Side-chain changes in a minibinder against an Oceanospirillales thioesterase

The target is a thioesterase from Oceanospirillales.

Target sequence: MIQLIRYALMIVRCPWRPRRDPFGVTTTTFRVMPWDCDLNLHLTNTRYPMWLDLCRVQSFFEIGMIPLVFKQGWRSVIASQTMSFIREIKPFAKVVVEGRVVYWDRKYVYTEHRFLVDGKLHCKTLARVAMIRGNRVRSFDSLLKAIDVYNDEPEGNYEAMTPSAEVTAKINLLNAKRDAELAH

Starting minibinder: MSKDEEILRVFERILEEVAKRNNEMAQKIAEYLMMRIMKVFLGEEDEDEVLRLARKVLDLMEQ

Structure prediction before any mutation:
Amino acid sequence: MIQLIRYALMIVRCPWRPRRDPFGVTTTTFRVMPWDCDLNLHLTNTRYPMWLDLCRVQSFFEIGMIPLVFKQGWRSVIASQTMSFIREIKPFAKVVVEGRVVYWDRKYVYTEHRFLVDGKLHCKTLARVAMIRGNRVRSFDSLLKAIDVYNDEPEGNYEAMTPSAEVTAKINLLNAKRDAELAH
Amino acid sequence: MSKDEEILRVFERILEEVAKRNNEMAQKIAEYLMMRIMKVFLGEEDEDEVLRLARKVLDLMEQ
Repeated sequence: MIQLIRYALMIVRCPWRPRRDPFGVTTTTFRVMPWDCDLNLHLTNTRYPMWLDLCRVQSFFEIGMIPLVFKQGWRSVIASQTMSFIREIKPFAKVVVEGRVVYWDRKYVYTEHRFLVDGKLHCKTLARVAMIRGNRVRSFDSLLKAIDVYNDEPEGNYEAMTPSAEVTAKINLLNAKRDAELAH
Repeated sequence: MSKDEEILRVFERILEEVAKRNNEMAQKIAEYLMMRIMKVFLGEEDEDEVLRLARKVLDLMEQ
């Protein structure tokens, strides 16, 4: 009885986690349509954050987070998002957006996205994301362990990362903004 | 009922479940599924795979 129930739960849960590496690259493809463009016939800047939200949902499916949204009340919030527009994106272009986790600490996870057209970088973004369960911010490794437990797997040991120069600069910028608000 | 009609019917029920909630993440998941469904109609994704995914999301929301 218990083994049959465990087997049924494994079958139901397996397709929810197609990618076992939460630090892998998520790839999402878009085609630029005329309604995505501004009057200058380029992908409008307001579309980029909308596409980034879709890319993040895809990564949440891939790491197995989606069932936990409904069963445990997990969600994410964008605390800050920096966009560097390098090259404009033309109508009908096939855009490949690559996303990955580049740093995490006790409070936030940092994700990088790269918008590629024909393998060339057109836009680069860095986001500070808070993972939330209920009304409390939780660390990224606690989310990953919760996913492991939900899938009847041992809790992983998720190693600390070293922030890149860009991530460090973003943290310093955000600290400077907070300090300026407190002096005001 | 064609698979096109079935996938749209499942999506409609997902939207009904989202409307019952004050849950921004559920809204974003529905937006993502709409993107996947549009790719199916454009011939860029497998309809059976996306229908299976949509049904699983609906089952989660209805539990």

All structures and outcomes below are computed predictions, and none has been tested by experiment.

1. The first mutant changes binder Lys39 to Leu and Gln63 to Tyr, and its predicted effect is strongly negative against the starting design, which remains the reference. Lys39, in helix 2, donates a hydrogen bond to the backbone of target Thr29; leucine has no side-chain donor and only grazes that residue. At the C-terminus, Gln63 packs against and hydrogen-bonds to target Lys71, whereas tyrosine makes only a backbone hydrogen bond. The pose shifts, and binder Ala26 leaves target Phe70. The lost bond to Thr29 is a plausible cause, though the mutations are not separated.

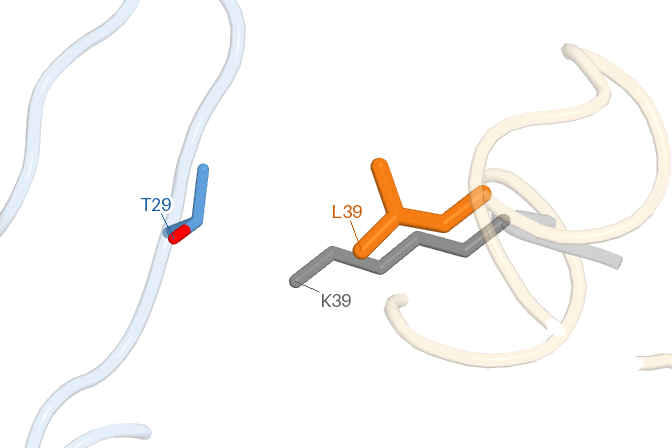
Binder Lys39 to Leu beside target Thr29, with the old side chain in gray, the new one in orange and the target in blue, as in all close-ups. Only one of the repeated predictions is pictured each time, with dashes for its possible hydrogen bonds; some don't hold up in repeat predictions, and the text doesn't count them.

2. With binder Glu31 to Val and Leu60 to Glu, computed binding goes down sharply, and the model cannot place the binder reliably. In the reference, Glu31 only brushes target Leu54, but Leu60, in helix 3, lies against target Trp16, Pro67 and Phe70. A carboxylate among these nonpolar rings would give up water with little in return, making Glu60 the likelier culprit.

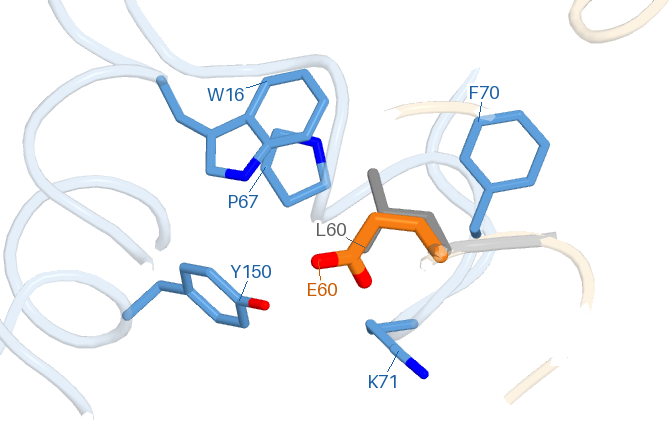
Leu60 to Glu, overlaid on the reference pose, near target Trp16, Pro67, Phe70 and Lys71.

3. Changing binder Ala26 to Leu and Ile29 to His is predicted to impair binding severely, leaving no dependable pose. Both helix 2 residues touch target Phe70 in the reference, and Ile29 also meets target Phe61 and Ile66. Leucine may be too bulky for the space alanine occupies, while histidine brings polar nitrogens into a hydrophobic patch. Either could account for the result.

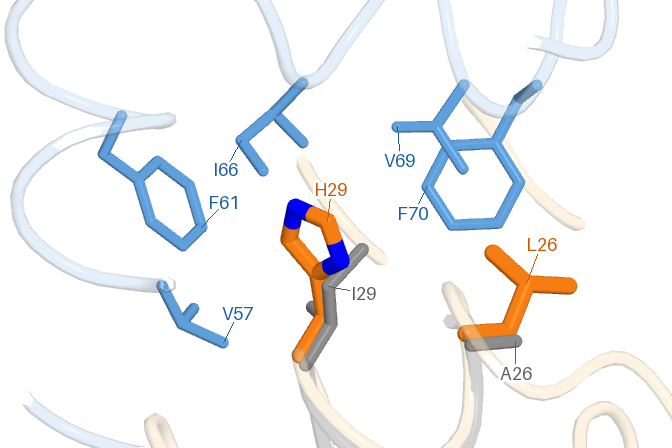
Ala26 to Leu and Ile29 to His, overlaid on the reference pose, with target Phe61, Ile66 and Phe70.

4. The mutant with binder Tyr32 to His and Gln63 to Phe ranks far lower, and its placement is uncertain. Tyr32 normally spreads from helix 2 across target Leu54, Val57, Gln58 and Phe61. The smaller, more polar histidine would probably cover this helical surface less well. Phenylalanine also lacks the amide of Gln63, the residue that contacts target Lys71, so the loss may be shared.

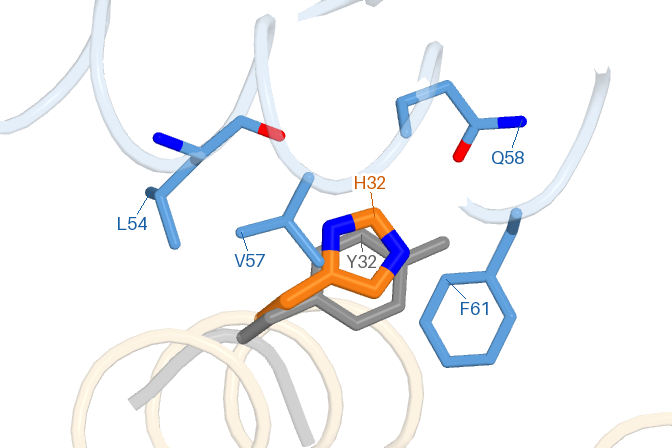
Tyr32 to His among target Leu54, Val57, Gln58 and Phe61.

5. For binder Lys39 to Tyr with Met61 to Lys, the predicted effect is again strongly negative, and no convincing complex emerges. A rigid tyrosine may be unable to reach the backbone of target Thr29 as the flexible lysine does. Met61, near the end of helix 3, rests on target Phe70, so the second mutation puts a charge at a hydrophobic contact.

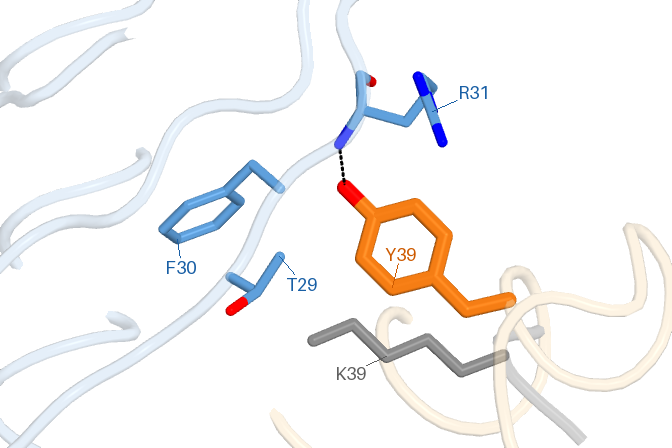
Lys39 to Tyr near target Thr29, Phe30 and Arg31.

6. Binder Glu31 to Ile and Leu53 to Met together rank lower than the reference. Ile31 rests against target Leu54, which glutamate hardly reaches, and Met53 in helix 3 keeps the leucine's contact with target Phe61. As the pose shifts, binder Lys28 meets target Asp53, while binder Met35 loses target Thr28. These exchanges do not clearly explain the decline, but added hydrophobic contact evidently does not guarantee a gain.

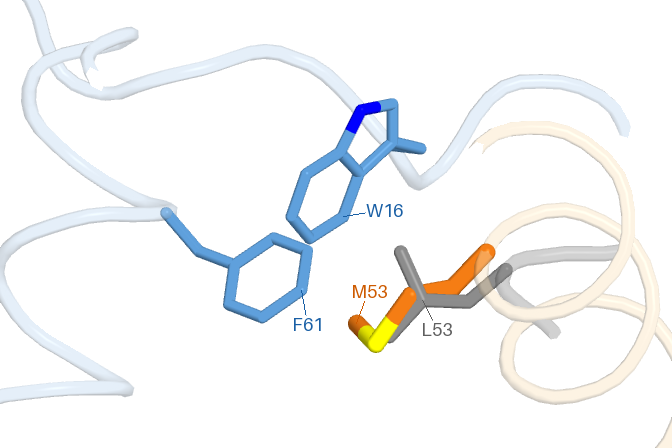
Leu53 to Met beside target Trp16 and Phe61.

7. Computed binding goes down when binder Ile29 changes to Val and Met35 to Leu. Val29 retains target Phe61 and Phe70 but no longer reaches Ile66. Leu35, further along helix 2, retains target Phe30 and Leu54 but gives up Thr28. The binder moves, and its Met25 loses target Ser76. Both replacements are hydrophobic but shorter, which suggests that reach matters along this helix.

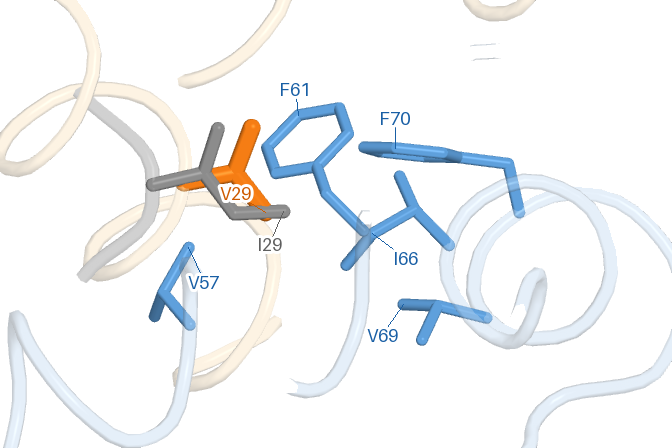
Ile29 to Val with target Phe61, Ile66 and Phe70.

8. Mutating binder Tyr32 to Leu and Lys56 to Phe is predicted to impair binding. Leu32 touches the same target residues as tyrosine. In helix 3, Phe56 keeps the lysine's contact with target Trp16 and adds Phe61 and Pro67. In the shifted pose, binder Arg52 gains target Cys14, but binder Met25 loses target Ser76, and binder Met35 loses target Thr28 and Leu54. The smaller residue at position 32 may seat helix 2 differently, outweighing any benefit in helix 3.

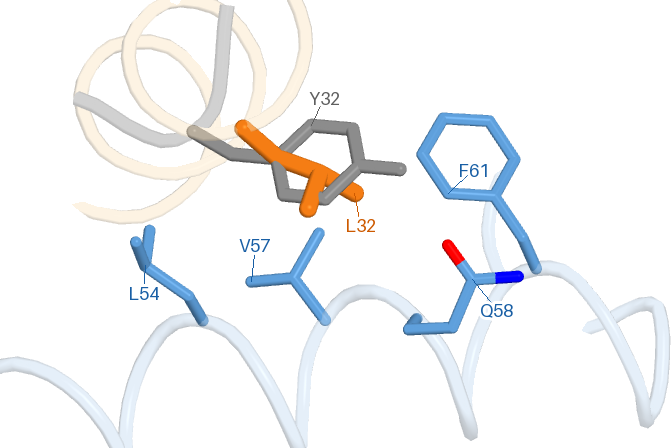
Tyr32 to Leu against target Leu54, Val57, Gln58 and Phe61.

9. With binder Glu12 to Ala and Gln63 to Asn, the predicted effect is positive, and this mutant becomes the reference. Position 12, in helix 1, has no persistent target contact in either form. Asn63 makes a backbone hydrogen bond to target Lys71 without the packing of glutamine. The pose shifts, bringing binder Lys28 against target Asp53 and separating binder Met25 and Ala26 from target Ser76 and Phe70, respectively. The contacts offer no clear reason for the gain. Alanine may stabilize helix 1, but neither mutation is tested alone.

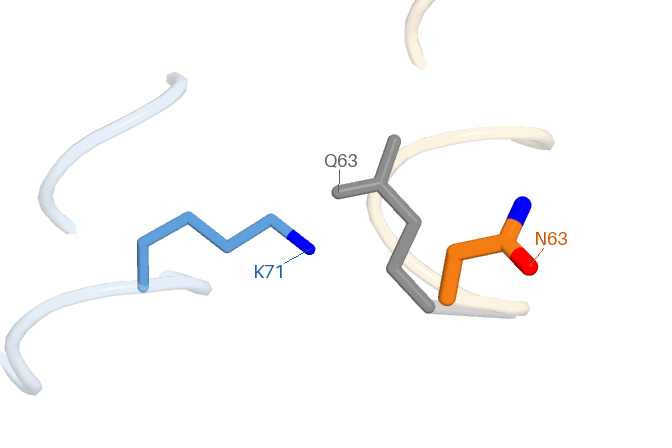
Gln63 to Asn next to target Lys71.

10. The mutant carrying binder Glu44 to Asp and Met61 to Leu ranks lower than the new reference, with a shifted pose. Glu44, in a loop, forms a salt bridge with target Arg31, while the shorter aspartate holds no steady contact. Leu61 still touches target Phe70. The missing salt bridge is the visible loss, although branched leucine may also fit the ring less well than methionine.

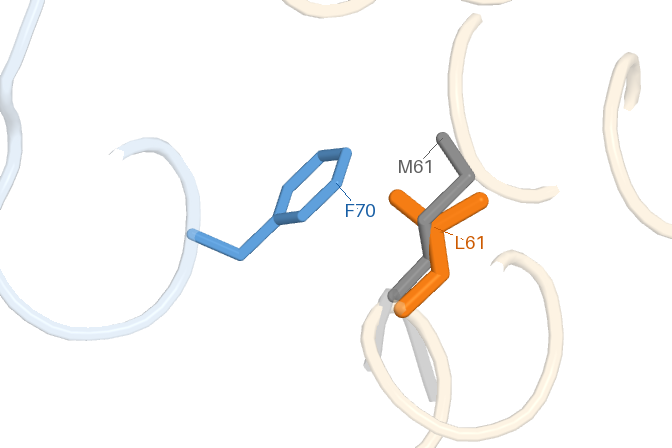
Met61 to Leu against target Phe70.

11. Binder Met61 to Arg, on its own, sends computed binding steeply down and leaves the pose unresolved. The methionine it replaces lies on target Phe70. Arginine can stack on aromatic rings, but here its bulk and charge, close to target Lys71, appear unsuitable. This isolated result suggests that Lys61 also contributes to the decline in mutant 5.

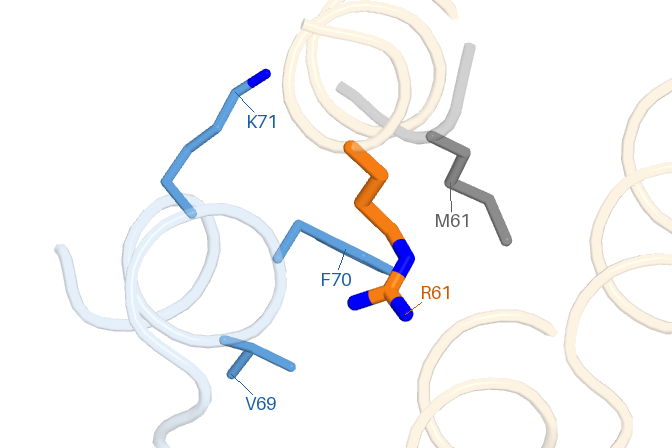
Met61 to Arg, overlaid on the reference pose, near target Val69, Phe70 and Lys71.

12. Binder Met25 to Val with Ile29 to Met is predicted to impair binding greatly, and the binder finds no reliable position. In the reference, Met25 extends from helix 2 to target Phe60, Val69 and Arg75, a span probably beyond valine. Methionine at position 29 stays nonpolar but lacks the branched shape that isoleucine presents to target Phe61, Ile66 and Phe70. Their separate effects are unknown.

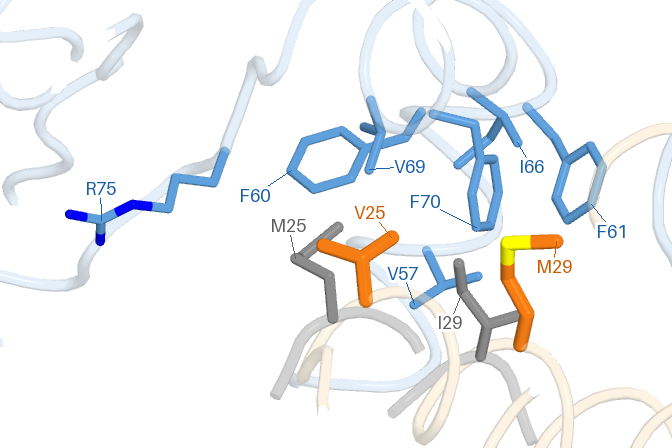
Met25 to Val and Ile29 to Met with target Phe60, Phe61, Ile66, Val69, Phe70 and Arg75.

13. Binder Lys56 to Tyr, on its own, sends computed binding steeply up, and the mutant replaces the reference. Both side chains contact target Trp16, but an aromatic ring probably complements the indole better than a flexible, charged chain does. Nearby, binder Leu60 trades target Trp16 for Ile66 and gains a backbone hydrogen bond to target Lys71. The gain suggests that Leu32, rather than an aromatic residue at position 56, is the liability in mutant 8.

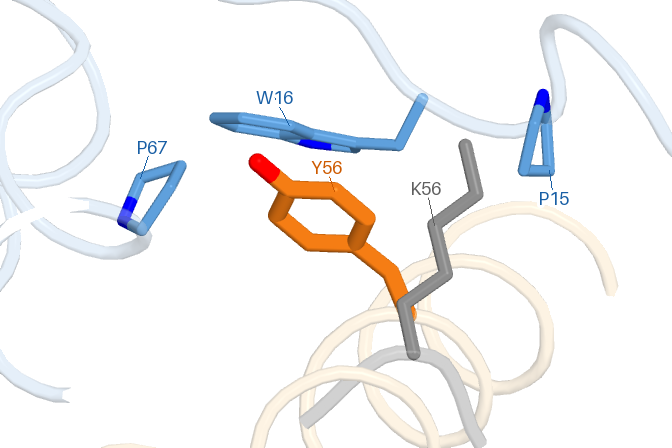
Lys56 to Tyr beside target Pro15, Trp16 and Pro67.

14. Changing binder Met25 to Tyr and Asn63 to Leu has a negative predicted effect. Tyr25 keeps the contacts with target Phe60, Val69 and Arg75, and Leu63 keeps the backbone hydrogen bond to target Lys71. However, binder Leu60 loses target Ile66. The bulkier ring or the nonpolar terminus may disturb the fit, but the contacts do not distinguish between them.

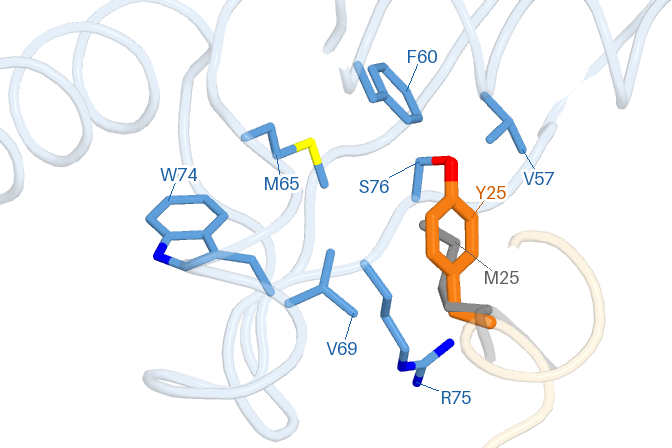
Met25 to Tyr near target Phe60, Val69, Trp74 and Arg75.

15. Binder Leu53 to Met with Tyr56 to Phe is predicted to improve binding, and both mutations are kept. Met53 touches target Trp16 and Phe61, as leucine does in the reference. Phe56 stays on target Trp16 and adds Pro18 and Pro67, whose nonpolar rings may suit a side chain without a hydroxyl. Binder Ala26 and Val57 also come against target Phe70. Each new residue appears earlier in a lower-ranked pair, so partner mutations and background seem to matter, and neither earns sole credit.

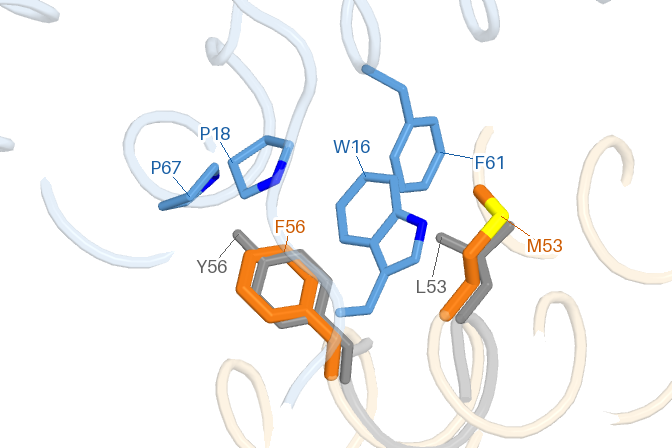
Leu53 to Met and Tyr56 to Phe with target Trp16, Pro18, Phe61 and Pro67.

Mutant 15 is the best design overall, ranking far higher than the start with a confidently predicted interface. Its net mutations are Glu12 to Ala, Leu53 to Met, Lys56 to Phe and Gln63 to Asn.

Final sequence: MSKDEEILRVFARILEEVAKRNNEMAQKIAEYLMMRIMKVFLGEEDEDEVLRMARFVLDLMEN

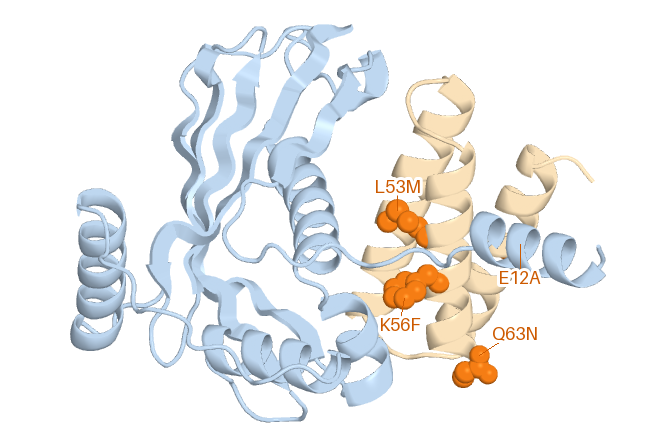
The final complex, with the target in pale blue, the binder in pale orange and the side chains that differ from the start as orange spheres.

For this target, the predictions favor a largely hydrophobic face built from two helices. On binder helix 2, they favor a long, flexible Met25 toward target Phe60 and Val69, a small Ala26 at target Phe70, and a branched Ile29 between target Phe61, Ile66 and Phe70. Binder Tyr32 covers the target helix from Leu54 to Phe61, and binder Met35 reaches the target strand at Thr28 and Phe30. On helix 3, the clearest preference is an aromatic residue at position 56 against target Trp16, supported by nonpolar residues at 53, 57, 60 and 61.

At the edges, the favored designs keep binder Lys39 for the target Thr29 backbone, binder Glu44 near target Arg31, and a small polar residue at position 63 beside target Lys71. The predictions disfavor charge at binder positions 60 and 61, histidine at 29 or 32, shorter side chains at the helix 2 contacts, and large hydrophobic residues at 39 or 63. Of these cautions, only the one against Arg61 rests on an isolated mutation; the rest are inferred from pairs.